# Designing a minibinder against a histidine phosphatase family protein

How can a small protein cover a nonpolar patch surrounded by charges? This site on a histidine phosphatase family protein sets phenylalanine and leucine among arginines, acidic side chains and polar loops. Burying nonpolar surface generally helps association, but charged groups that lose their water need new partners.

Target sequence: MSVVQGHPKFDPNRLKQGGYVLYFRHGSAEVGKDIKDNSKEHWWQSTDPSLTRQLDDKGTRQALSIGSAMREEHIPVDEVLCSEFRRTEDTAFLMGLGRPQRSSDLTPLAYDDSTLPERIEKHLNHEPAPGNNTILVAHGHVTELFGELDEGDAAVFDPGAGKSEFVGFIDYEDWNLQ

Starting binder, 73 residues: MSRELYAVEQDDGTILARYYVDDVAYDLVLIPIGDGMYEIVNDDPDVEISEEVLEEIVEVLRSRGFNVDGVLR

Folding the sequences together gives this model.
């Protein structure tokens, strides 16, 4: 178990060698509101802002800027996963690091949330392809894994020896963004 | 009824695109074929793209400056 004290920073240049799993919270999503009513079939997957929050203009710019910075710095990425919420899929798509694959393991609210940390940990523990990093784009509902995570920020994990270790944050402002 | 096109260029020069019609996503890859032209490939074989939707996609892509031949591969 990791206890997060303070807000330790991870140097993005270390990503150039690969071997890390980056857990992003989706970009800013202030359009609409989550109804959180599972009697509405698949409400979490909708593009309708009356059913679930959608990425806003700031969130769009965040995703584009993060992806551009990672490509400009030649950070290797093999796999991109997202939750089943449109705001996470849109964030992941707009990063432009490969077409994201949806995973219910990353989805809060729609399933049993008591299993969410364990479902996420399976992906945090999975070693990336050699020389590459893995991108997960999801939510801030699992503070026991890394503490508070703001929209557009990432918690970085090292899955070495089959059990992932939290190794620091990359805040949105930490990328070499213009 | 909402329409949204996302398009991002990959390092190999291909364009990943997604066209939303309400909750339906149409996943596309634009593959450069020379002379500034792209061919459109359906990147999700489980989702059929009707002729009507393809016409919309072609129009939107052209409005965004992509030179496409209007044929789905």
């Amino acid at each position: 178990m990791s206890v997060v004290q303070g807000h330790p920073k991870f140097d993005p240049n270390r990503l150039k060698q690969g071997g890390y799993v980056l857990y992003f919270r989706h970009g800013s999503a202030e359009v609409g509101k989550d109804i959180k009513d599972n009697s509405k079939e698949h409400w979490w997957q909708s593009t309708d802002p009356s059913l679930t929050r959608q990425l806003d203009d700031k969130g769009t710019r965040q995703a584009l800027s993060i992806g551009s910075a990672m490509r400009e710095e030649h950070i290797p990425v093999d796999e991109v996963l997202c939750s089943e919420f449109r705001r996470t899929e849109d964030t992941a798509f707009l990063m432009g690091l490969g077409r994201p694959q949806r995973s219910s393991d990353l989805t809060p609210l729609a399933y049993d949330d008591s299993t969410l940390p364990e479902r996420i940990e399976k992906h945090l523990n999975h070693e990336p392809a050699p020389g590459n990093n893995t991108i997960l784009v999801a939510h801030g509902h699992v503070t026991e894994l890394f503490g508070e995570l703001d929209e557009g920020d990432a918690a970085v994990f090292d899955p070495g020896a089959g059990k992932s270790e939290f190794v620091g944050f990359i805040d949105y402002e930490d990328w070499n963004l213009q | 009824m909402s329409r949204e096109l996302y398009a991002v260029e990959q390092d190999d020069g291909t364009i990943l695109a997604r066209y939303y019609v309400d909750d339906v996503a149409y996943d596309l890859v634009l593959i450069p074929i020379g002379d500034g032209m792209y061919e459109i490939v359906n990147d999700d074989p489980d989702v059929e793209i009707s002729e009507e939707v393809l016409e919309e996609i072609v129009e939107v892509l052209r409005s965004r400056g992509f030179n496409v031949d209007g044929v789905l591969r």

All structures and binding effects described here are computed predictions rather than measurements. Each round makes two replacements in the best design so far and is compared with that design.

1. What follows from changing binder tyrosine 6 to aspartate and leucine 28 to glutamine? Tyr6, on the first strand, hydrogen-bonds to target Asp90 and rests against Phe93 and Leu94. The backbone of binder Leu28, on the third strand, bonds to target Arg99. The pair is computed to be strongly unfavorable. No reliable binding arrangement emerges, possibly because aspartate removes nonpolar surface and brings negative charge toward Asp90.

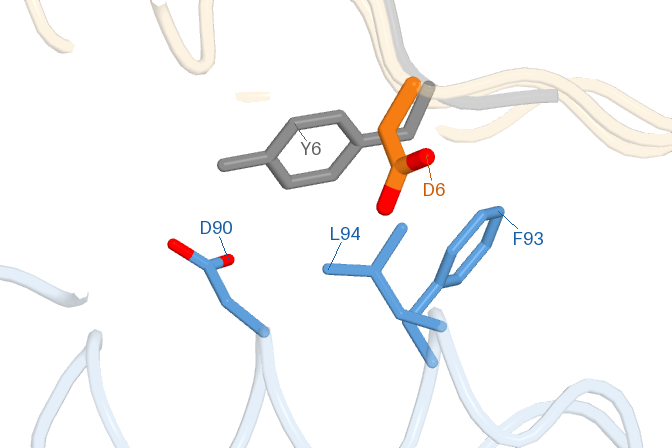
Binder tyrosine 6 (gray) to aspartate (orange), overlaid on the earlier pose, with target Asp90, Phe93 and Leu94 (blue). These views use one predicted model apiece and draw its polar contacts as dashes; a bond that most other predictions lack is treated as absent in the text.

2. How do binder aspartate 22 to glutamate and aspartate 27 to glutamate fare? Loop residue Asp22 bonds through its backbone to target Thr47, while the binder's third-strand Asp27 forms a salt bridge with target Arg99. The change is computed to be unfavorable, with the binder's placement uncertain. Both charges are preserved, so side-chain length may matter.

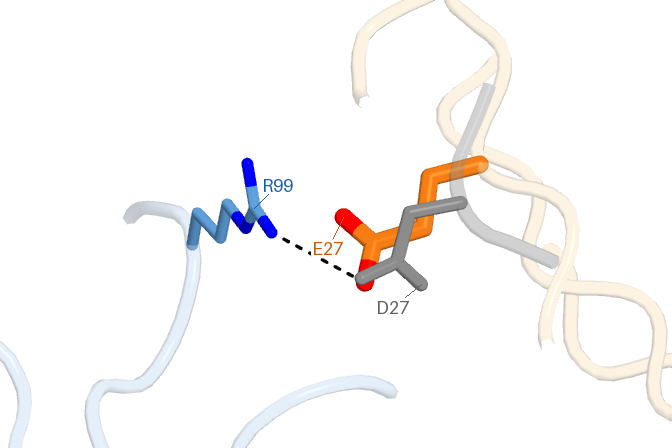
Binder aspartate 27 to glutamate, with target Arg99.

3. What about alanine 17 to serine and arginine 18 to leucine, on the binder's second strand? Ala17 grazes target Phe93 and Arg99. Binder Arg18 lies against target Phe93 and pairs with Glu89. This round is computed to be strongly unfavorable and gives no dependable complex. Leucine's inability to form the salt bridge is a plausible cause.

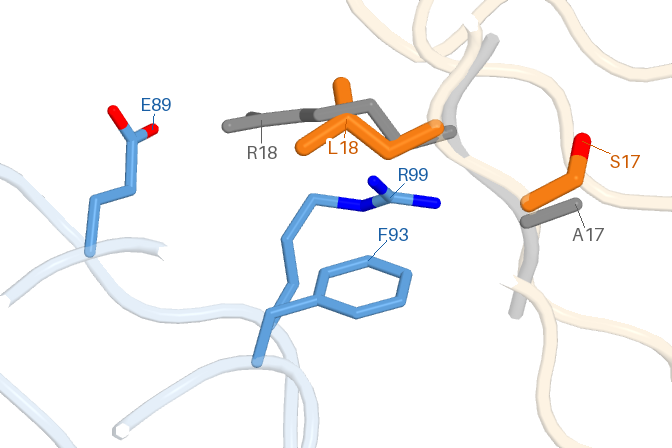
Binder arginine 18 to leucine and alanine 17 to serine, overlaid on the earlier pose, with target Glu89, Phe93 and Arg99.

4. What comes of binder valine 8 to threonine and tyrosine 20 to glutamine? First-strand Val8 contacts target Leu94 and Gly96. The binder's second-strand Tyr20 meets target Thr47 and Arg86 and hydrogen-bonds to Asp90. The result is computed to be unfavorable, with unresolved contacts. Added polarity beside Leu94 or loss of the aromatic ring could be responsible.

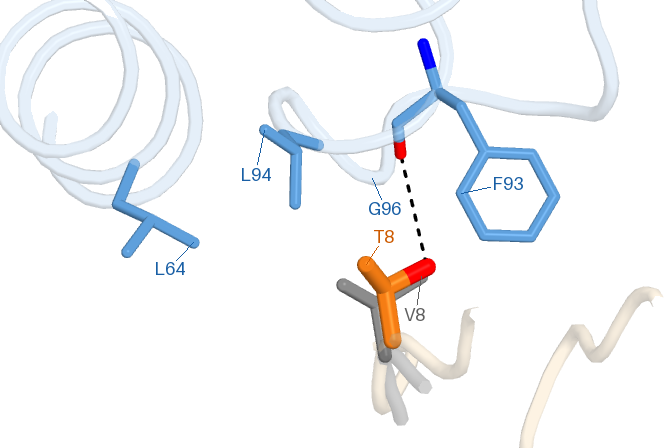
Binder valine 8 to threonine, with target Leu64, Phe93, Leu94 and Gly96.

5. How do the binder's loops respond to aspartate 23 to valine and aspartate 43 to tyrosine? The first aspartate hydrogen-bonds to target Ser46 and Thr47, and the second pairs with target Arg99. These replacements are computed to be strongly unfavorable. The binder cannot be placed reliably, perhaps because both carboxylates are gone.

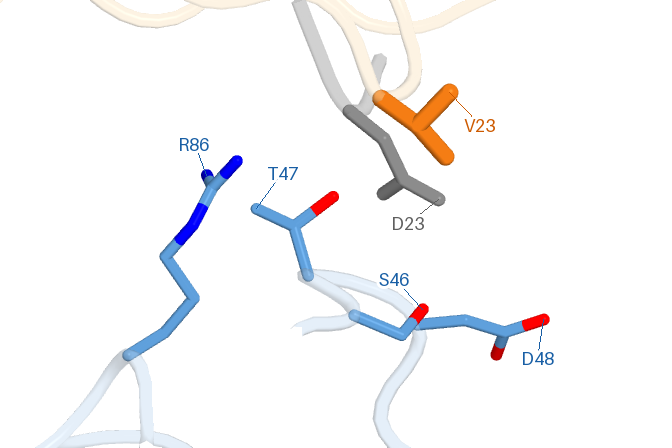
Binder aspartate 23 to valine, overlaid on the earlier pose, with target Ser46 and Thr47.

6. What happens with binder tyrosine 6 to serine and tyrosine 20 to arginine? Both tyrosines hydrogen-bond to target Asp90. The combination is computed to be unfavorable, and its geometry is uncertain. Serine probably covers little of the nonpolar patch, while arginine may repel target Arg86.

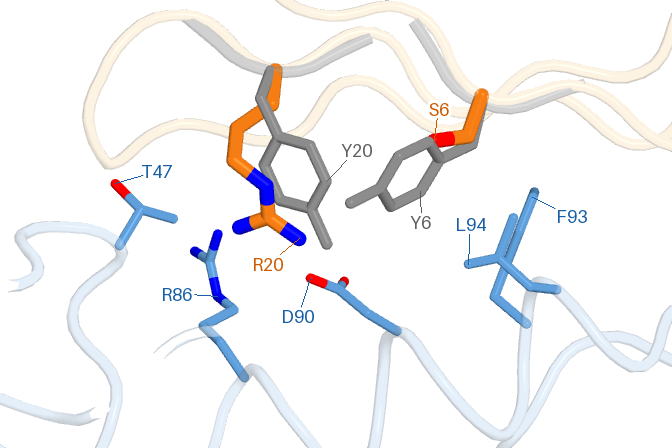
Binder tyrosine 20 to arginine and tyrosine 6 to serine, overlaid on the earlier pose, with target Arg86, Asp90 and Phe93.

7. And binder tyrosine 6 to valine with tyrosine 20 to phenylalanine? The original rings contact target Phe93 and Arg86, respectively, and share Asp90. This pair is computed to be strongly unfavorable, without a trustworthy arrangement. Neither new side chain can hydrogen-bond to Asp90, and valine may be too short to pack well.

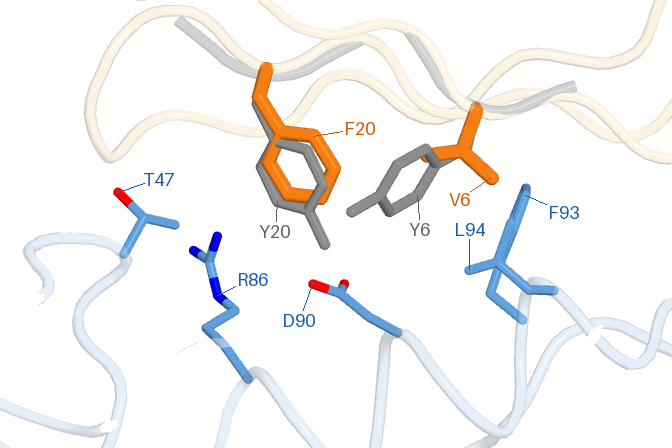
Binder tyrosine 20 to phenylalanine and tyrosine 6 to valine, overlaid on the earlier pose, with target Arg86, Asp90 and Phe93.

8. What is the effect of binder tyrosine 6 to arginine and alanine 17 to isoleucine? The tyrosine covers target Phe93 and Leu94, whereas the alanine only brushes Phe93 and Arg99. The effect is computed to be strongly unfavorable. No clear interface forms in the model, possibly because charge suits the nonpolar patch poorly.

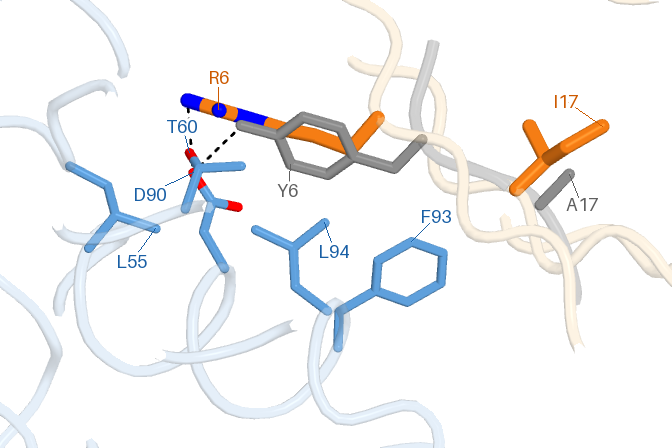
Binder tyrosine 6 to arginine and alanine 17 to isoleucine, with target Asp90, Phe93 and Leu94.

9. How do binder alanine 17 to aspartate and tyrosine 20 to aspartate compare? The alanine skims target Phe93 and Arg99, and the tyrosine engages target Thr47, Arg86 and Asp90. The exchange is computed to be strongly unfavorable, leaving the placement in doubt. Aspartate at position 20 may both sacrifice packing and repel Asp90.

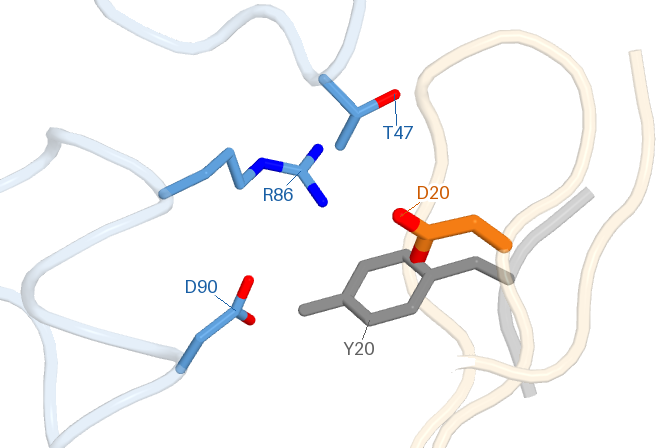
Binder tyrosine 20 to aspartate, with target Thr47, Arg86 and Asp90.

10. What follows from binder aspartate 11 to asparagine and leucine 16 to glutamate? Loop residue Asp11 grazes target Arg71, and the binder's second-strand Leu16 rests on target Phe93, Gly98 and Arg99. The pair is computed to be strongly favorable and is carried forward. Binder Asn11 lies against Arg71 and hydrogen-bonds to its backbone, while binder Glu16 only brushes Phe93 and Arg99. Binder Asp23 loses its bond to target Ser46. Closer contact with Arg71 or negative charge near Arg99 may help, but the two contributions cannot be separated.

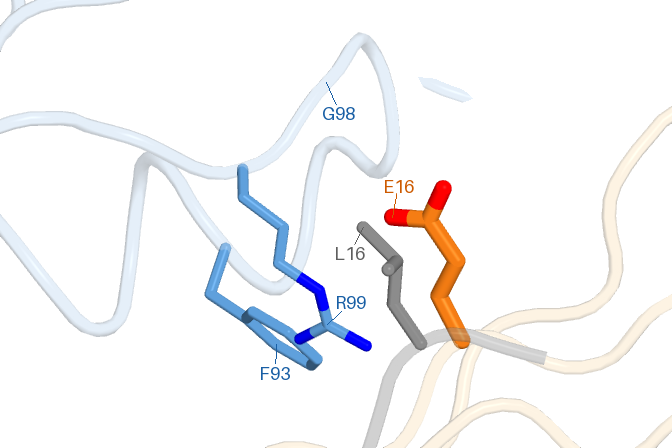
Binder leucine 16 to glutamate, with target Phe93, Gly98 and Arg99.

11. What about binder glutamate 4 to aspartate and aspartate 27 to glycine? First-strand Glu4 scarcely reaches target Arg86, while binder Asp27 pairs with target Arg99. This round is computed to be strongly unfavorable and yields no reliable complex. Glycine cannot make the salt bridge and may also loosen the strand.

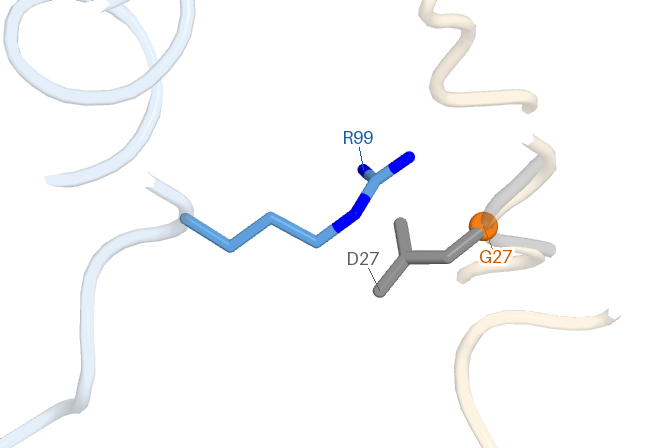
Binder aspartate 27 to glycine, overlaid on the earlier pose, with target Arg99.

12. How do binder glutamate 4 to isoleucine and tyrosine 6 to leucine fare? The glutamate skims target Arg86, and the tyrosine bonds to target Asp90 while covering Phe93 and Leu94. The change is computed to be favorable, and both replacements stay. Binder Leu6 keeps the tyrosine's packing partners without its hydrogen bond, and binder Ile4 grazes target Thr47. Binder Val8 gains contact with target Leu64, and a backbone bond from binder Glu9 to target Arg71 appears as binder Asn11 loses its own bond there. Nonpolar fit at position 6 seems to matter more than the hydroxyl.

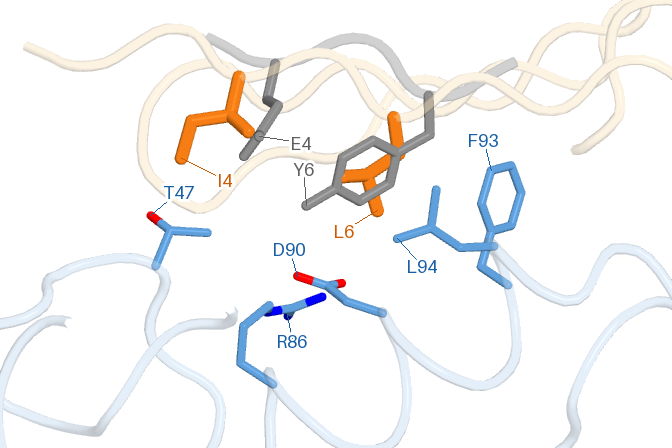
Binder tyrosine 6 to leucine and glutamate 4 to isoleucine, with target Thr47, Arg86, Asp90, Phe93 and Leu94.

13. What comes of binder valine 8 to lysine and arginine 18 to valine? Val8 sits against target Leu64 and Gly96, and binder Arg18 engages target Glu89 and Phe93. Together they are computed to be strongly unfavorable, with no dependable placement. Charge beside Leu64 and removal of the Glu89 salt bridge are both plausible costs.

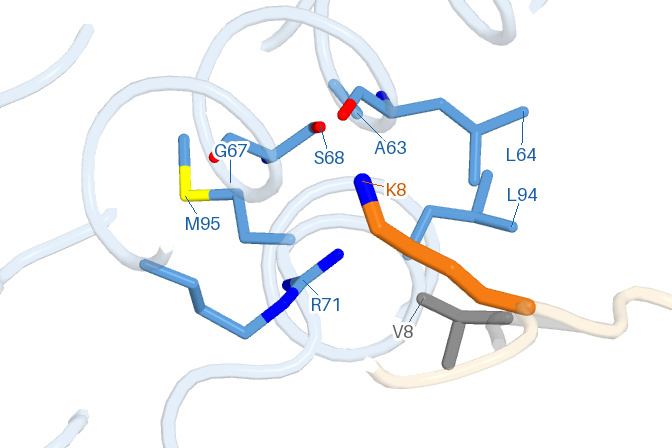
Binder valine 8 to lysine, overlaid on the earlier pose, with target Leu64, Arg71 and Leu94.

14. What happens with binder glutamine 10 to leucine and aspartate 44 to asparagine? The first-strand glutamine hydrogen-bonds to the backbone of target Gly96, while the loop aspartate has no persistent partner. The combination is computed to be favorable and joins the best design so far. Binder Leu10 nestles against target Arg71 and Gly96, and binder Asn44 brushes target Arg99. The added packing may outweigh the lost bond, although asparagine could contribute.

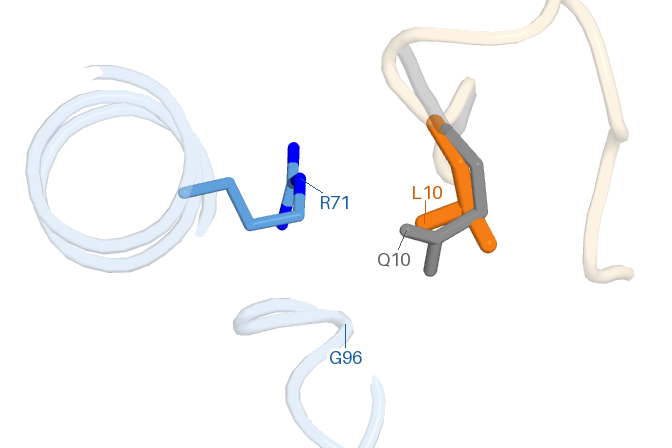
Binder glutamine 10 to leucine, with target Arg71 and Gly96.

15. What is the effect of binder alanine 7 to serine and arginine 18 to alanine? First-strand Ala7 lightly contacts target Leu64 and Leu94. Binder Arg18 pairs with target Glu89 and rests on Phe93, near the like charges of Arg86 and Arg99. The result is computed to be strongly unfavorable. The serine makes only glancing contacts, and the new alanine keeps Phe93 but loses the salt bridge. Binder Tyr20 also loses its Arg86 hydrogen bond and its packing against target Thr47 and Asp90, suggesting that the arginine helps seat its neighbor.

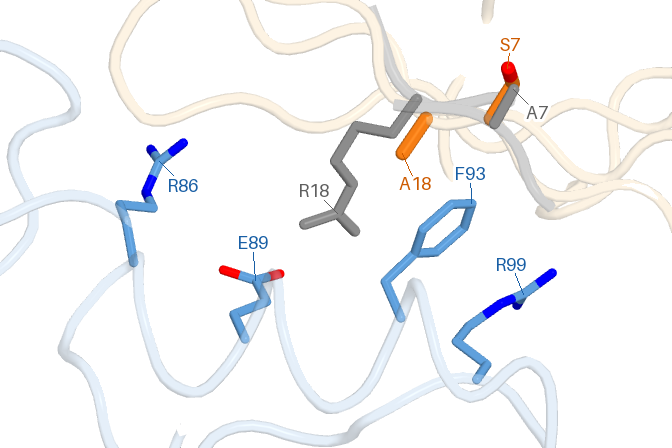
Binder arginine 18 to alanine and alanine 7 to serine, with target Arg86, Glu89, Phe93 and Arg99.

16. And binder leucine 6 to methionine with leucine 10 to tryptophan? The first leucine contacts target Asp90, Phe93 and Leu94, and the second contacts target Arg71 and Gly96. This pair is computed to be strongly unfavorable. Methionine keeps the same partners and tryptophan keeps Arg71, but both tryptophan and binder Val8 lose their packing against Gly96. The bulky ring may fit poorly, though methionine could share the cost.

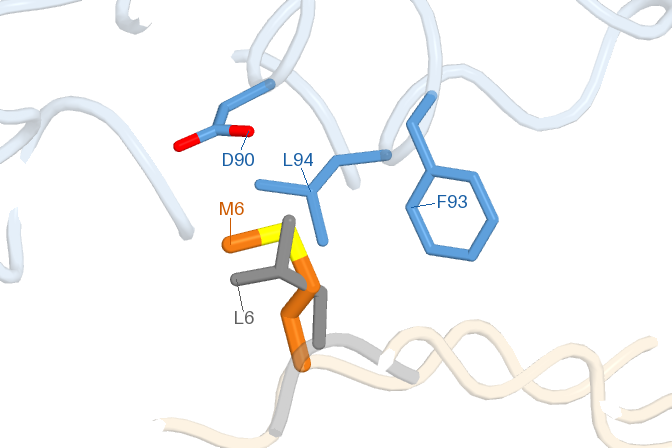
Binder leucine 6 to methionine, with target Asp90, Phe93 and Leu94.

17. How do binder arginine 18 to histidine and aspartate 43 to glutamate compare? The arginine engages target Glu89 and Phe93, while the aspartate now bonds through its backbone to target Arg99. The exchange is computed to be strongly unfavorable. Histidine hydrogen-bonds to target Arg86 and Asp90, and glutamate forms a salt bridge with Arg99, but the binder shifts. Its Val8 leaves target Leu64 and Gly96 for Phe93, and its Leu10 leaves target Arg71 for Arg99. The new bonds apparently cannot repay the displaced packing and lost Glu89 pairing.

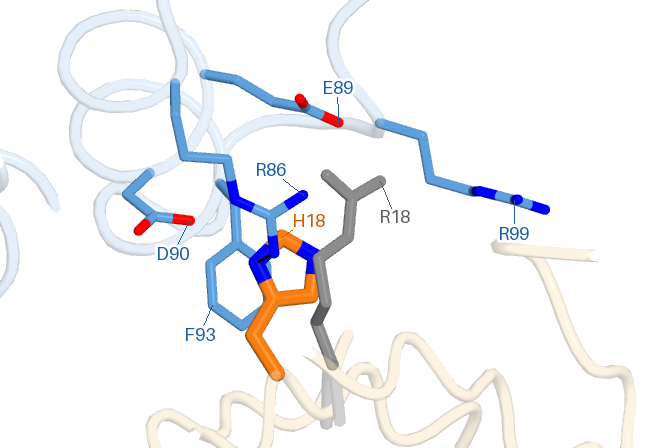
Binder arginine 18 to histidine, with target Arg86, Glu89, Asp90, Phe93 and Arg99.

The best design overall comes from round 14 and carries Ile4, Leu6, Leu10, Asn11, Glu16 and Asn44. Relative to the start, this set is computed to be strongly favorable, and the interface is predicted with confidence.

Final sequence: MSRILLAVELNDGTIEARYYVDDVAYDLVLIPIGDGMYEIVNDNPDVEISEEVLEEIVEVLRSRGFNVDGVLR

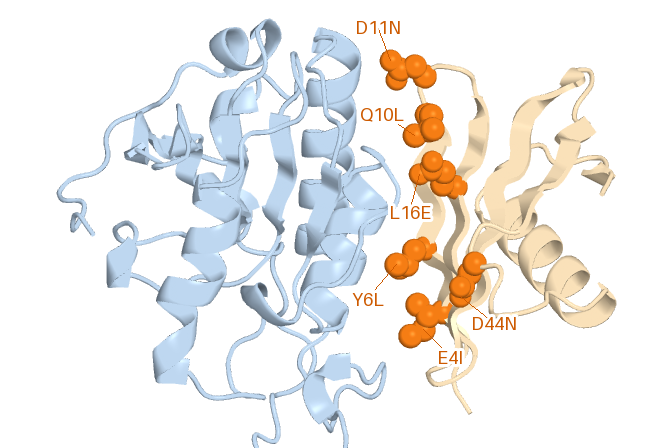
The final complex, with the target pale blue, the binder pale orange and side chains that differ from the start as orange spheres.

Against this target, the predictions favor a row of moderately sized nonpolar side chains on the binder's first strand. Leucine at position 6 covers target Phe93 and Leu94, valine at 8 meets target Leu64 and Gly96, and leucine at 10 meets target Arg71 and Gly96. They also favor binder Asn11 and Glu16 together, although the final contacts do not explain that large gain.

Around this row, the predictions favor well-matched polar partners. Binder Arg18 pairs with target Glu89 despite nearby positive charges, and binder Tyr20 hydrogen-bonds to target Arg86 and Asp90. Binder aspartates 22 and 23 hold target Thr47, while binder aspartates 27 and 43 hold target Arg99, with 22 and 43 using their backbones.

Because every replacement comes paired with another, these preferences are inferences. They argue against charged or very small side chains at binder position 6, polarity at 8, great bulk at 10, and replacing binder Arg18, Tyr20 or the aspartates that contact Thr47 and Arg99.